# A nanobody against a HigB family toxin

The target was a HigB family toxin from a type II toxin-antitoxin system of Cyanophyceae, and the binder was a 126-residue nanobody. All structures and effects on binding here were estimated by modeling, and none was tested experimentally.

Target sequence, possibly a single domain of the protein: MELIRKAQLRNDASKYGDTKRVVEEWISIVKDADWNDITKVRKTYPSADYVKGKTVFNIKGNSYRLITIIDYSLKLVVYETFLTHADYDKYQF

Starting nanobody: DVQLVESGGGLVQAGGSLRLSCAASGFTFSKYMMYWGRQAPGKGREWVSGISADGGDTAYASSVKGRFTISRDNAKNTLYLQMNNLKPEDTALYYCVKPNFRLGDERVTGGNSSYWGQGTQVTVSS

Predicted structure:
Amino acid sequence: MELIRKAQLRNDASKYGDTKRVVEEWISIVKDADWNDITKVRKTYPSADYVKGKTVFNIKGNSYRLITIIDYSLKLVVYETFLTHADYDKYQF
Amino acid sequence: DVQLVESGGGLVQAGGSLRLSCAASGFTFSKYMMYWGRQAPGKGREWVSGISADGGDTAYASSVKGRFTISRDNAKNTLYLQMNNLKPEDTALYYCVKPNFRLGDERVTGGNSSYWGQGTQVTVSS
């Protein structure tokens, strides 16, 4: 997949002292992935969720949520925001 | 109505340059990230480059990185693609693309469908 806004993801996640390795692993996995639907995403990340047209990844177990928008036809993953689990609960209605 | 009108395509020799433009109307251009896409003869559509709504973040397909530069002018509602060191494999119909979402919106509507212009032909001779 092509991953858009990697620099913003790294910057947002750097606010937390325990995220650098897992974020770089996620970036590497996405860049090597060939996802054509949510089922293929879930083969790579079984806990990935599809909510209101967005794809949400669990990072470092249940500690963080990585929110994306995926265009499968263009093979694009667009990074939107990086939240703690608590902030994600407030974000989601 | 969303309208995307591409221009600046043409015939160019390998190693040459072209600058593509896209005039956008029917939406708040400055609130949306924008893409360039292309379709070569006998191939599917591919993403070429993207730019954030404010122009601060850019991204490129590996095949064009270092040769193409995406930019935008939000005051003129115009997207640009500067294409340098053109190669025969860059021959394609080039499209301006508006994603069907804004970053930060609560939900993505329209099933992730993007709006594509009519395209402008770029032909690179060897």
């Amino acid at each position: 997949m092509e991953l858009i806004r990697k620099a913003q993801l790294r910057n947002d996640a750097s606010k937390y002292g325990d995220t650098k390795r897992v974020v770089e692993e996620w970036i590497s996995i996405v860049k090597d992935a060939d996802w054509n639907d949510i089922t293929k995403v879930r083969k790579t990340y079984p806990s990935a969720d599809y909510v209101k047209g967005k794809t949400v990844f669990n990072i470092k177990g249940n500690s963080y949520r990585l929110i994306t928008i995926i265009d499968y036809s263009l093979k694009l993953v667009v990074y939107e925001t990086f939240l703690t689990h608590a902030d994600y609960d407030k974000y989601q209605f | 109505d969303v309208q995307l009108v591409e221009s600046g395509g043409g015939l160019v020799q390998a190693g040459g340059s072209l600058r593509l433009s896209c005039a956008a109307s029917g939406f708040t251009f400055s609130k949306y990230m924008m893409y360039w896409g292309r379709q070569a003869p006998g191939k599917g559509r591919e993403w070429v480059s993207g730019i954030s709504a404010d122009g601060g973040d850019t991204a490129y397909a590996s095949s064009v990185k270092g040769r193409f530069t995406i930019s935008r002018d939000n005051a003129k509602n115009t997207l640009y693609l500067q294409m340098n060191n053109l190669k025969p494999e860059d021959t394609a119909l080039y499209y301006c693309v508006k994603p069907n979402f804004r970053l930060g919106d609560e939900r993505v509507t329209g099933g992730n469908s993007s709006y594509w212009g009519q395209g402008t032909q770029v032909t690179v001779s060897s």

Numbering is sequential along each chain and follows no antibody scheme. The starting design lay against the target's strands and neighboring loops. Binder M33 and Y35 in CDR1, A59 in CDR2, and framework W47 and W116 covered a largely hydrophobic patch made of target E2, I4, L74, L76 and V78. In CDR3, F101 rested on target I69 and L103 on target R5 and E80, while residues 104 to 108 ran past target E80 and the K52 to K54 segment.

Each variant was built on the best design so far, called the reference, and compared with it. The starting design was the first reference.

## CDR3 beside the target's K52 loop

The first variant combined E106T and R107L in CDR3. E106 had formed a salt bridge with target K52 and leaned on target F93, while R107 lay against K52. Predicted binding was far down against the reference. The model could not place the variant with confidence, so there were no new contacts to read. Two long, charged side chains had gone at once, and neither change could be singled out.

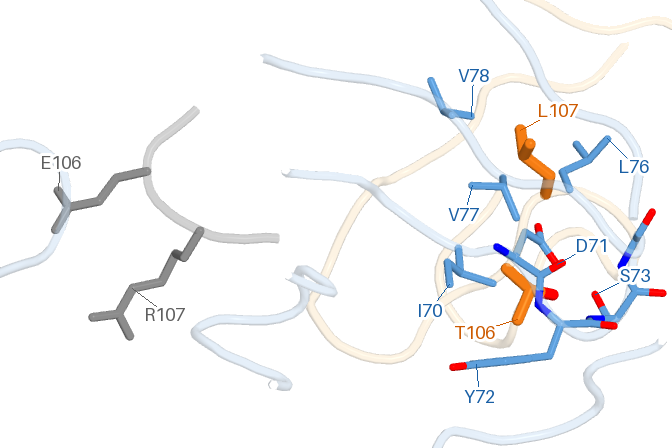
E106T and R107L, with the variant laid onto the earlier pose and target I70 to L74 and L76 to V78 drawn; old side chains are gray, new ones orange and target residues blue. In every panel, a dashed line is a polar contact in that particular model; a bond that most other predictions lack is treated as absent in the text.

E106Y came next, paired with V108D. Close to the E106 salt bridge, V108 had made a backbone-to-backbone hydrogen bond with target K52 and nestled against target G53, K54 and I69. The pair was likely to be very detrimental to binding, and no reliable pose emerged. Burying aspartate against I69 could be costly even with lysines nearby, although the tyrosine may also have contributed.

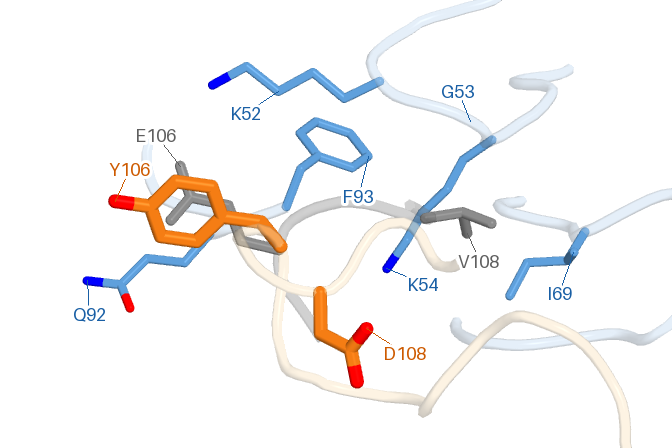
E106Y and V108D with target K52, G53, K54, I69, Q92 and F93.

## CDR2 and CDR3 along the target's strands

A59G removed the CDR2 methyl group that had rested on target I4. The model expected binding to rise, and this variant became the reference. G59 only grazed I4, but binder D57 gained a salt bridge with target R5. The smaller, more flexible glycine may have let CDR2 settle where that charge pair could form, outweighing the lost packing.

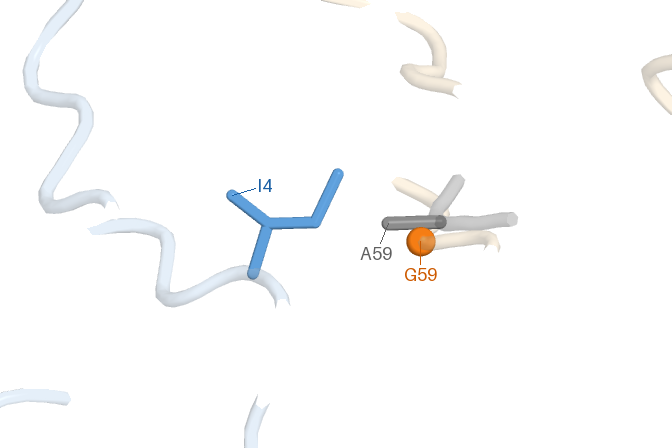
A59G beside target I4.

V108W changed only the CDR3 valine that sat against target G53, K54 and I69. Computed binding fell far below the reference, with no dependable pose. Tryptophan is hydrophobic too, so shape was the likelier problem. Its bulky ring may have kept the loop too far away to make the backbone hydrogen bond with target K52.

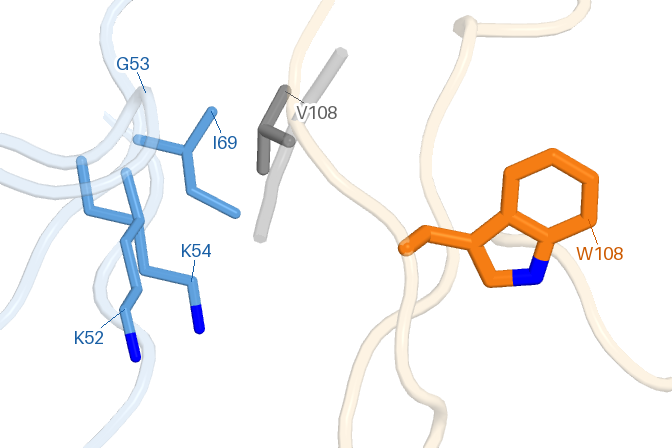
V108W, laid onto the earlier pose, with target K52, G53, K54 and I69.

R107K and V108K put lysines at the neighboring CDR3 positions that had contacted target K52 to K54 and I69. Together they were predicted to be strongly unfavorable, and the complex could not be modeled confidently. R107K preserved charge, whereas V108K brought a new positive charge toward the target's lysines and removed a compact hydrophobic group. That made V108K the more plausible cause, though the pair did not separate them.

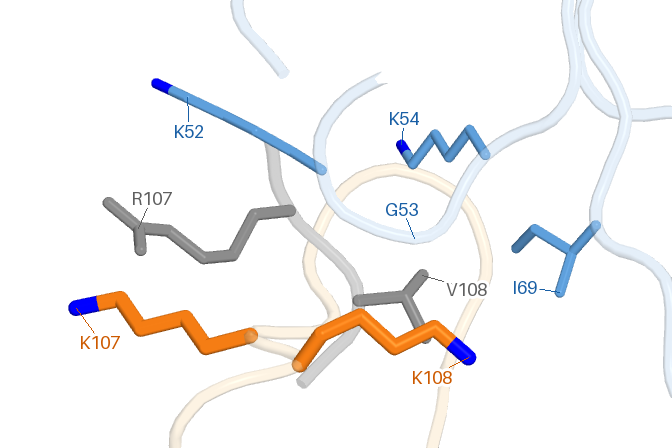
R107K and V108K with target K52, G53, K54 and I69.

G50D added an acidic side chain at the base of CDR2, where glycine had only brushed target I4. The model expected binding to fall sharply and found no convincing placement. A carboxylate facing this hydrophobic surface would probably shed water without finding a charged partner.

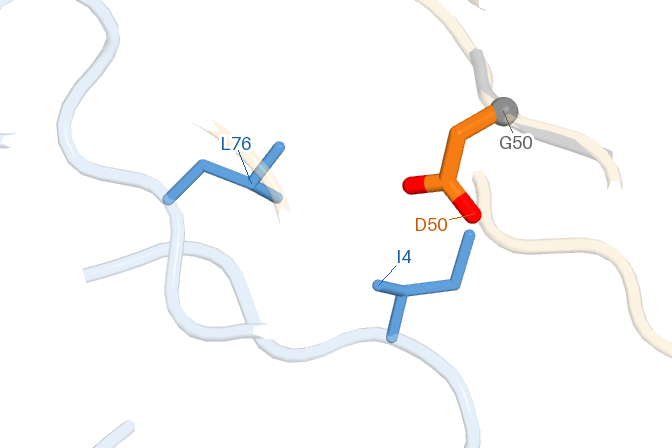
G50D, laid onto the earlier pose, with target I4 and L76.

L103M and R107S altered CDR3 on either side of residues 104 to 106. L103 had lain against target R5 and E80, and R107 against target K52. Modeled binding was far down, again without a trustworthy pose. Methionine is more flexible than leucine and serine has little of arginine's reach, so either could have loosened the loop.

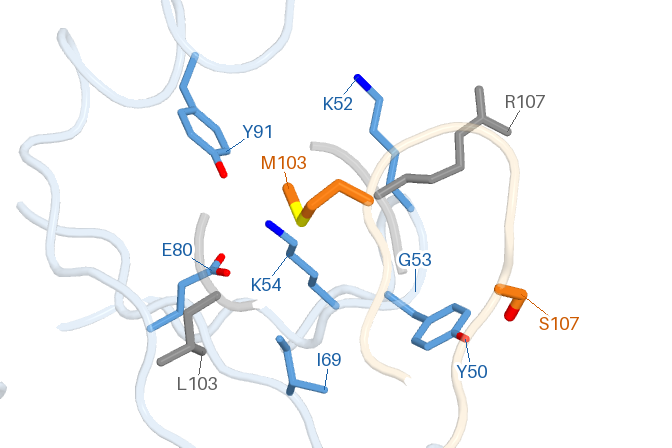
L103M and R107S, laid onto the earlier pose, with target Y50, K52 to K54, I69, E80 and Y91.

G50H and G59S gave side chains to CDR2 glycines that had each just reached target I4. The combination was likely neutral for binding, and the reference was kept. H50 packed against I4 and S59 still only skimmed it, while binder D57 lost both its packing and its salt bridge with target R5. A gain at I4 may have offset the loss at R5. In this combination, at least, position 50 could accommodate a ring.

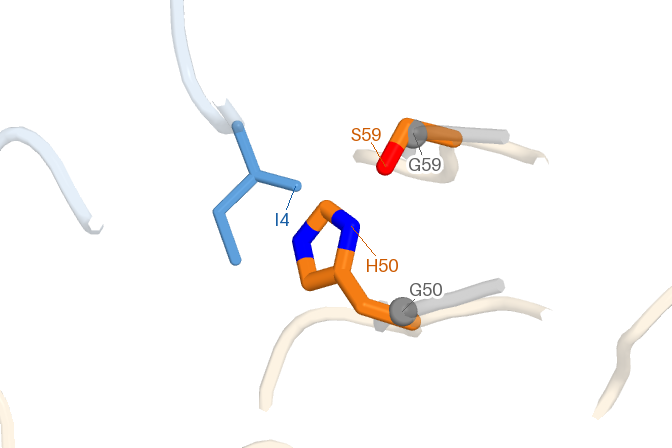
G50H and G59S beside target I4.

## The hydrophobic patch and its rim

F101L replaced the CDR3 phenylalanine that had rested on target I69. The model expected a steep fall in binding and gave no settled pose. Since leucine is also nonpolar, the result suggested a need for the ring's size or flat shape, either to cover I69 or to support the loop.

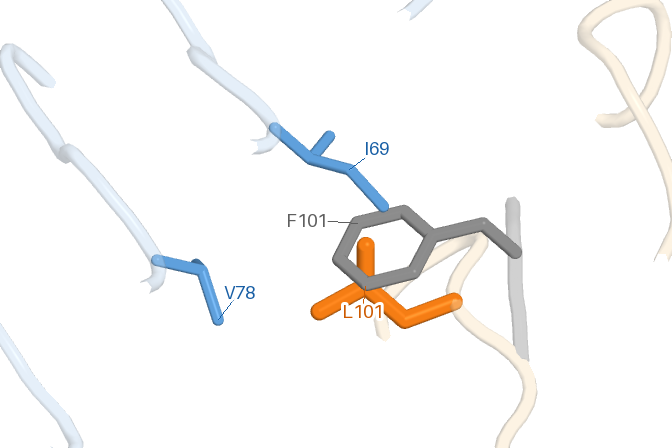
F101L with target I69 and V78.

G59I in CDR2 was combined with E106W in CDR3. G59 had been in marginal contact with target I4, and E106 had paired with target K52. Predicted binding was far below the reference, and the variant's position was uncertain. A branched side chain at 59 might have undone the adjustment that glycine allowed, but a bulky tryptophan at 106 was another possible cause.

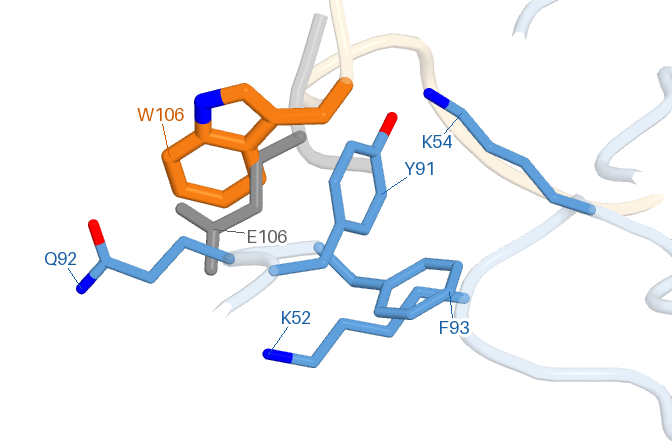
E106W with target K52, K54, Y91, Q92 and F93.

Y35F in CDR1 came with G50A in CDR2. Y35 had covered target L74 and L76, while G50 had scarcely met target I4. These changes were predicted to be highly detrimental. F35 kept contact with L76 but not L74, and A50 packed against I4. Losing L74 may have mattered, but such modest shifts in contact did not explain the size of the drop.

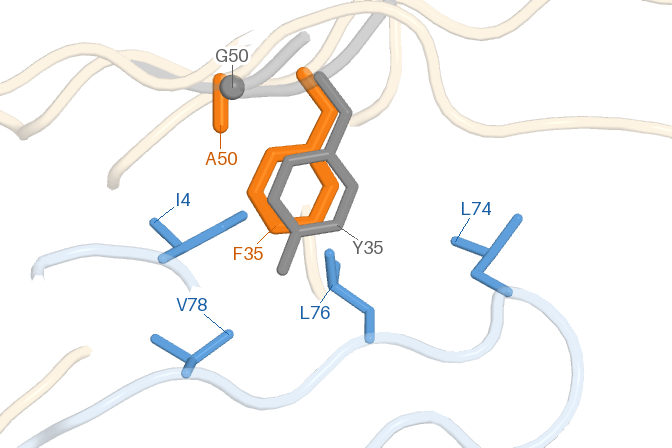
Y35F and G50A with target I4, L74, L76 and V78.

F101S put a small polar residue in place of the CDR3 ring on target I69. The model expected binding to fall a long way and could not dock the variant reliably. Serine would leave much of that nonpolar surface uncovered. With leucine also faring poorly, position 101 appeared to need a large hydrophobic side chain, probably an aromatic one.

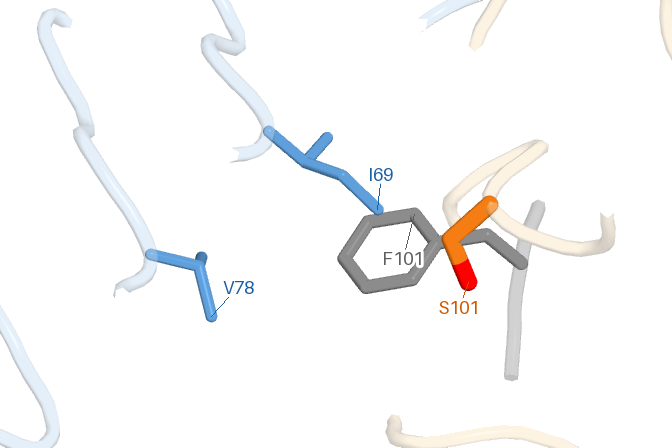
F101S with target I69 and V78.

I51G in CDR2 was paired with D105L in CDR3. I51 had lightly touched target I4, and the backbone of D105 had hydrogen-bonded to target K54. Computed binding was far down, with no credible pose. Position 51 usually helps pack the nanobody's own core, so glycine could have unsettled CDR2. Leucine at 105 could in principle keep a backbone bond, but might have changed the turn presenting it.

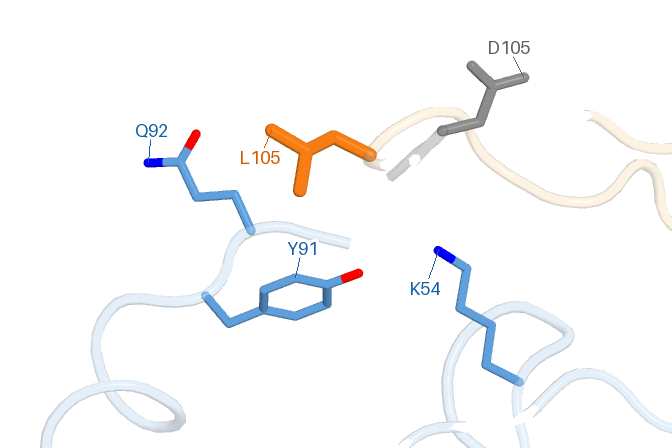
D105L with target K54, Y91 and Q92.

Y35F was tried again, now with S114N in CDR3. Y35 had sat on target L74 and L76, and S114 had only just reached target D71. The pair was likely neutral for binding and was not carried forward. F35 again retained only L76, while N114 hydrogen-bonded to D71 and the backbone of binder S62 gained a hydrogen bond to target E2. These bonds may have compensated for lost packing. Alternatively, Y35F was mild and G50A had caused most of the earlier drop.

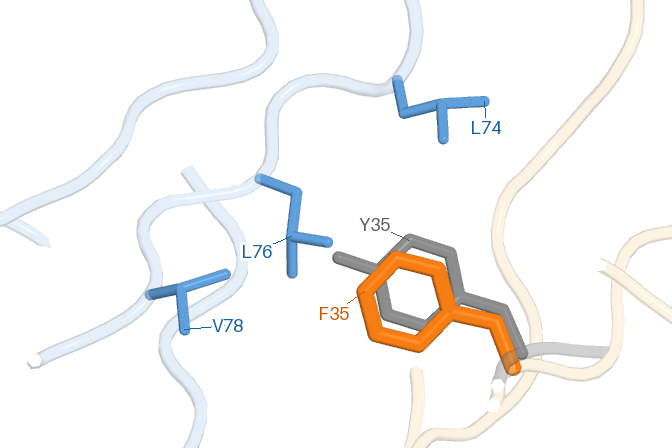
Y35F with target L74, L76 and V78.

## Around target R5 and the flanks of CDR3

S52D in CDR2 was combined with E106K in CDR3. Binder S52 had made no consistent target contact, while E106 had held its salt bridge with target K52. The model expected binding to rise, and both changes entered the reference. D52 packed against target R5 and formed a salt bridge with it. Binder D57 gave up its own bridge to R5 and hydrogen-bonded to the backbone of target Q8, and K106 only brushed target K52 and K54.

The rearranged CDR2 contacts may have driven the gain, though neither change was tested alone. The E106 salt bridge was evidently dispensable here, so its loss was an unconvincing sole explanation for the earlier drops.

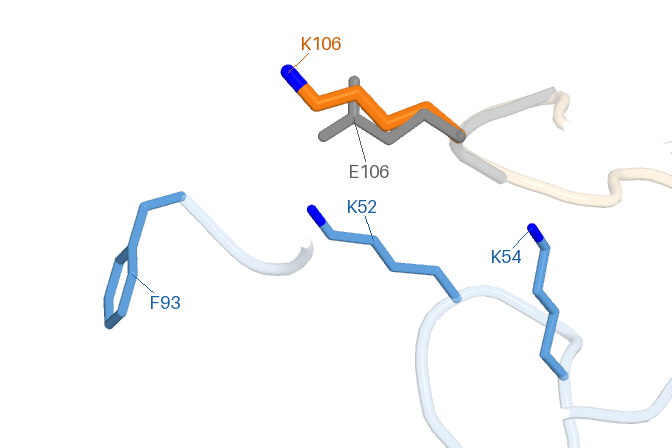
E106K with target K52, K54 and F93.

D52G and G111P followed. The first removed the CDR2 aspartate paired with target R5, and the second replaced a CDR3 glycine that had no lasting target contact. Predicted binding was up, making this the new reference. G52 made no steady contact, but binder D57 recovered its salt bridge with R5 and binder M33 now packed there too. P111 lightly touched target Y50, G53, I69, I70 and D71. The bond from D57 to target Q8 was lost, as was a contact that binder F101 had made with target V78.

Proline may have stiffened CDR3 in a useful shape while D57 took over from D52, but their separate contributions were unresolved.

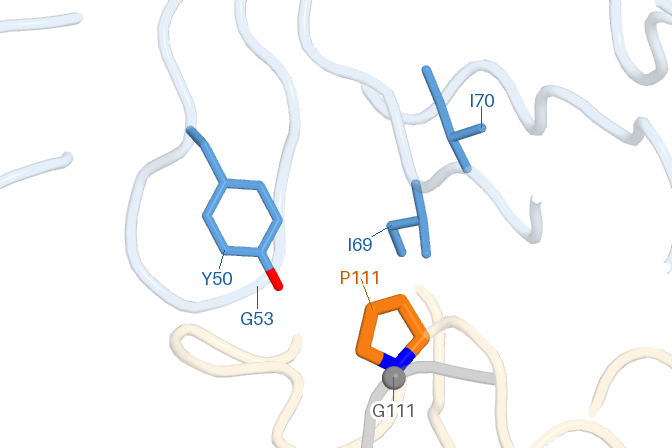
G111P with target Y50, G53, I69 and I70.

R102K and L103F changed adjacent CDR3 residues. R102 had grazed target E80, and L103 had rested on target R5 and E80. The pair was likely to be very harmful to binding. K102 had no regular contact, and F103 kept R5 but lost E80. Further along, binder R107 left target K52, and binder N112 lost a hydrogen bond that it made in the reference to the backbone of target Y72. Losses so far apart suggested that much of the loop had shifted.

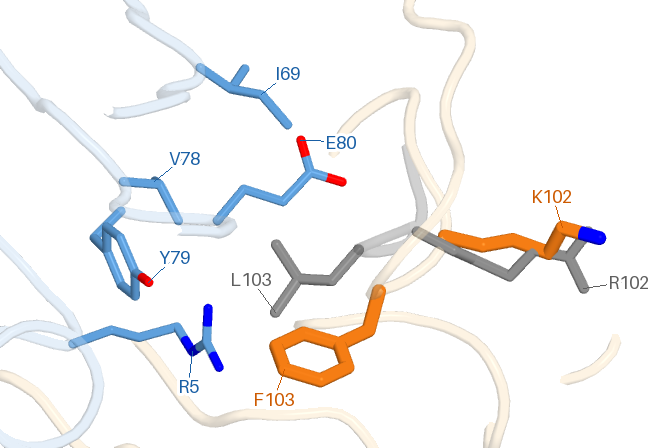
R102K and L103F with target R5, I69, V78, Y79 and E80.

G50L in CDR2 came with N112S in CDR3. G50 had skimmed target I4, and N112 had bonded to the backbone of target Y72. The model expected binding to fall steeply. L50 packed on I4, but binder M33 lost target I4 and R5, and binder Y35 lost target L76. S112 made no stable contact. Leucine may have displaced its CDR1 neighbors, while serine was probably too short to reach Y72.

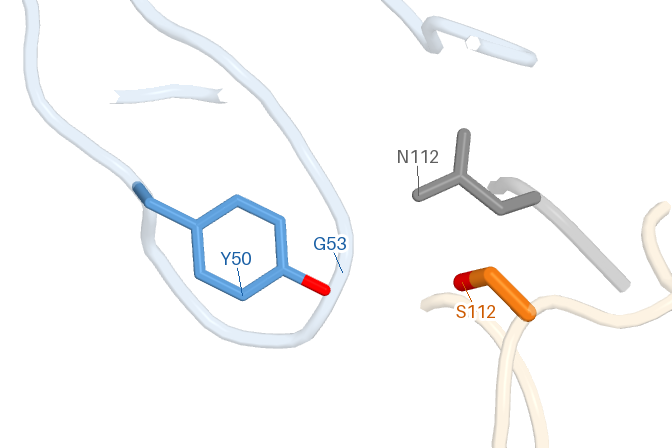
N112S with target Y50 and G53, the old binder laid onto the new pose.

G50Q and D57T both fell in CDR2, where G50 had been close to target I4 and D57 had packed and paired with target R5. Modeled binding was far down against the reference. Q50 lay against I4, T57 made no persistent contact, and binder M33 again lost I4 and R5. The bond from binder N112 to target Y72 also disappeared. Neutral threonine could not replace the salt bridge, and glutamine may have crowded M33 much as leucine seemed to.

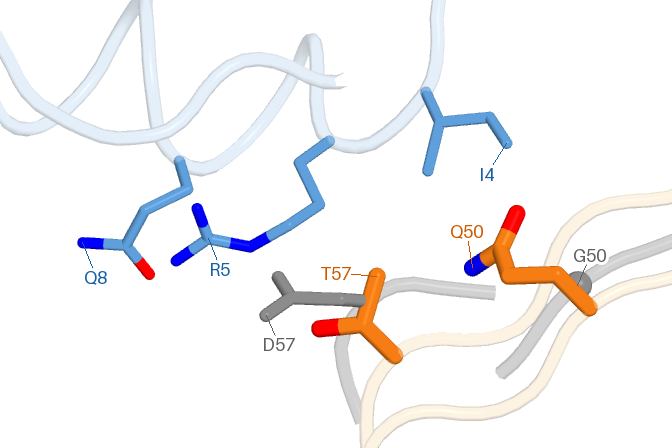
G50Q and D57T with target I4, R5 and Q8.

## What the predictions favor

The best design was the reference established by D52G and G111P. It differed from the start by S52G, A59G, E106K and G111P, had a confidently modeled interface, and was predicted to bind far better.

Final nanobody: DVQLVESGGGLVQAGGSLRLSCAASGFTFSKYMMYWGRQAPGKGREWVSGIGADGGDTGYASSVKGRFTISRDNAKNTLYLQMNNLKPEDTALYYCVKPNFRLGDKRVTGPNSSYWGQGTQVTVSS

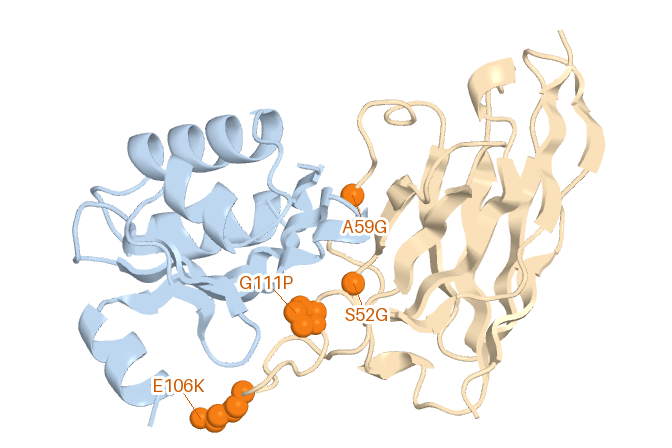
The final complex, with the target in pale blue, the binder in pale orange and side chains that differ from the start as orange spheres.

For this target, the predictions favor hydrophobic and aromatic cover of I4, L74, L76 and V78, supplied by binder M33, Y35, W47 and W116. The clearest preferences were in CDR3, for phenylalanine at 101 and compact valine at 108, both against target I69. They also favor keeping the loop's shape, with L103 and R107 as packing partners, backbone hydrogen bonds from 104, 105 and 108 to target E80, K54 and K52, and N112 reaching target Y72. Proline at 111 and lysine at 106 suited this arrangement, though each arrived with another change.

In CDR2, the predictions favor glycine at 59 and an acidic partner for target R5, provided by D57 in the final design. Glycine was the safest choice at 50, where added contact with target I4 never came with a predicted gain and only histidine, alongside G59S, held level. They argue against shrinking the ring at 101, placing bulk or probably charge at 108, putting aspartate at 50, and adding packing that pushes neighboring binder residues off the target.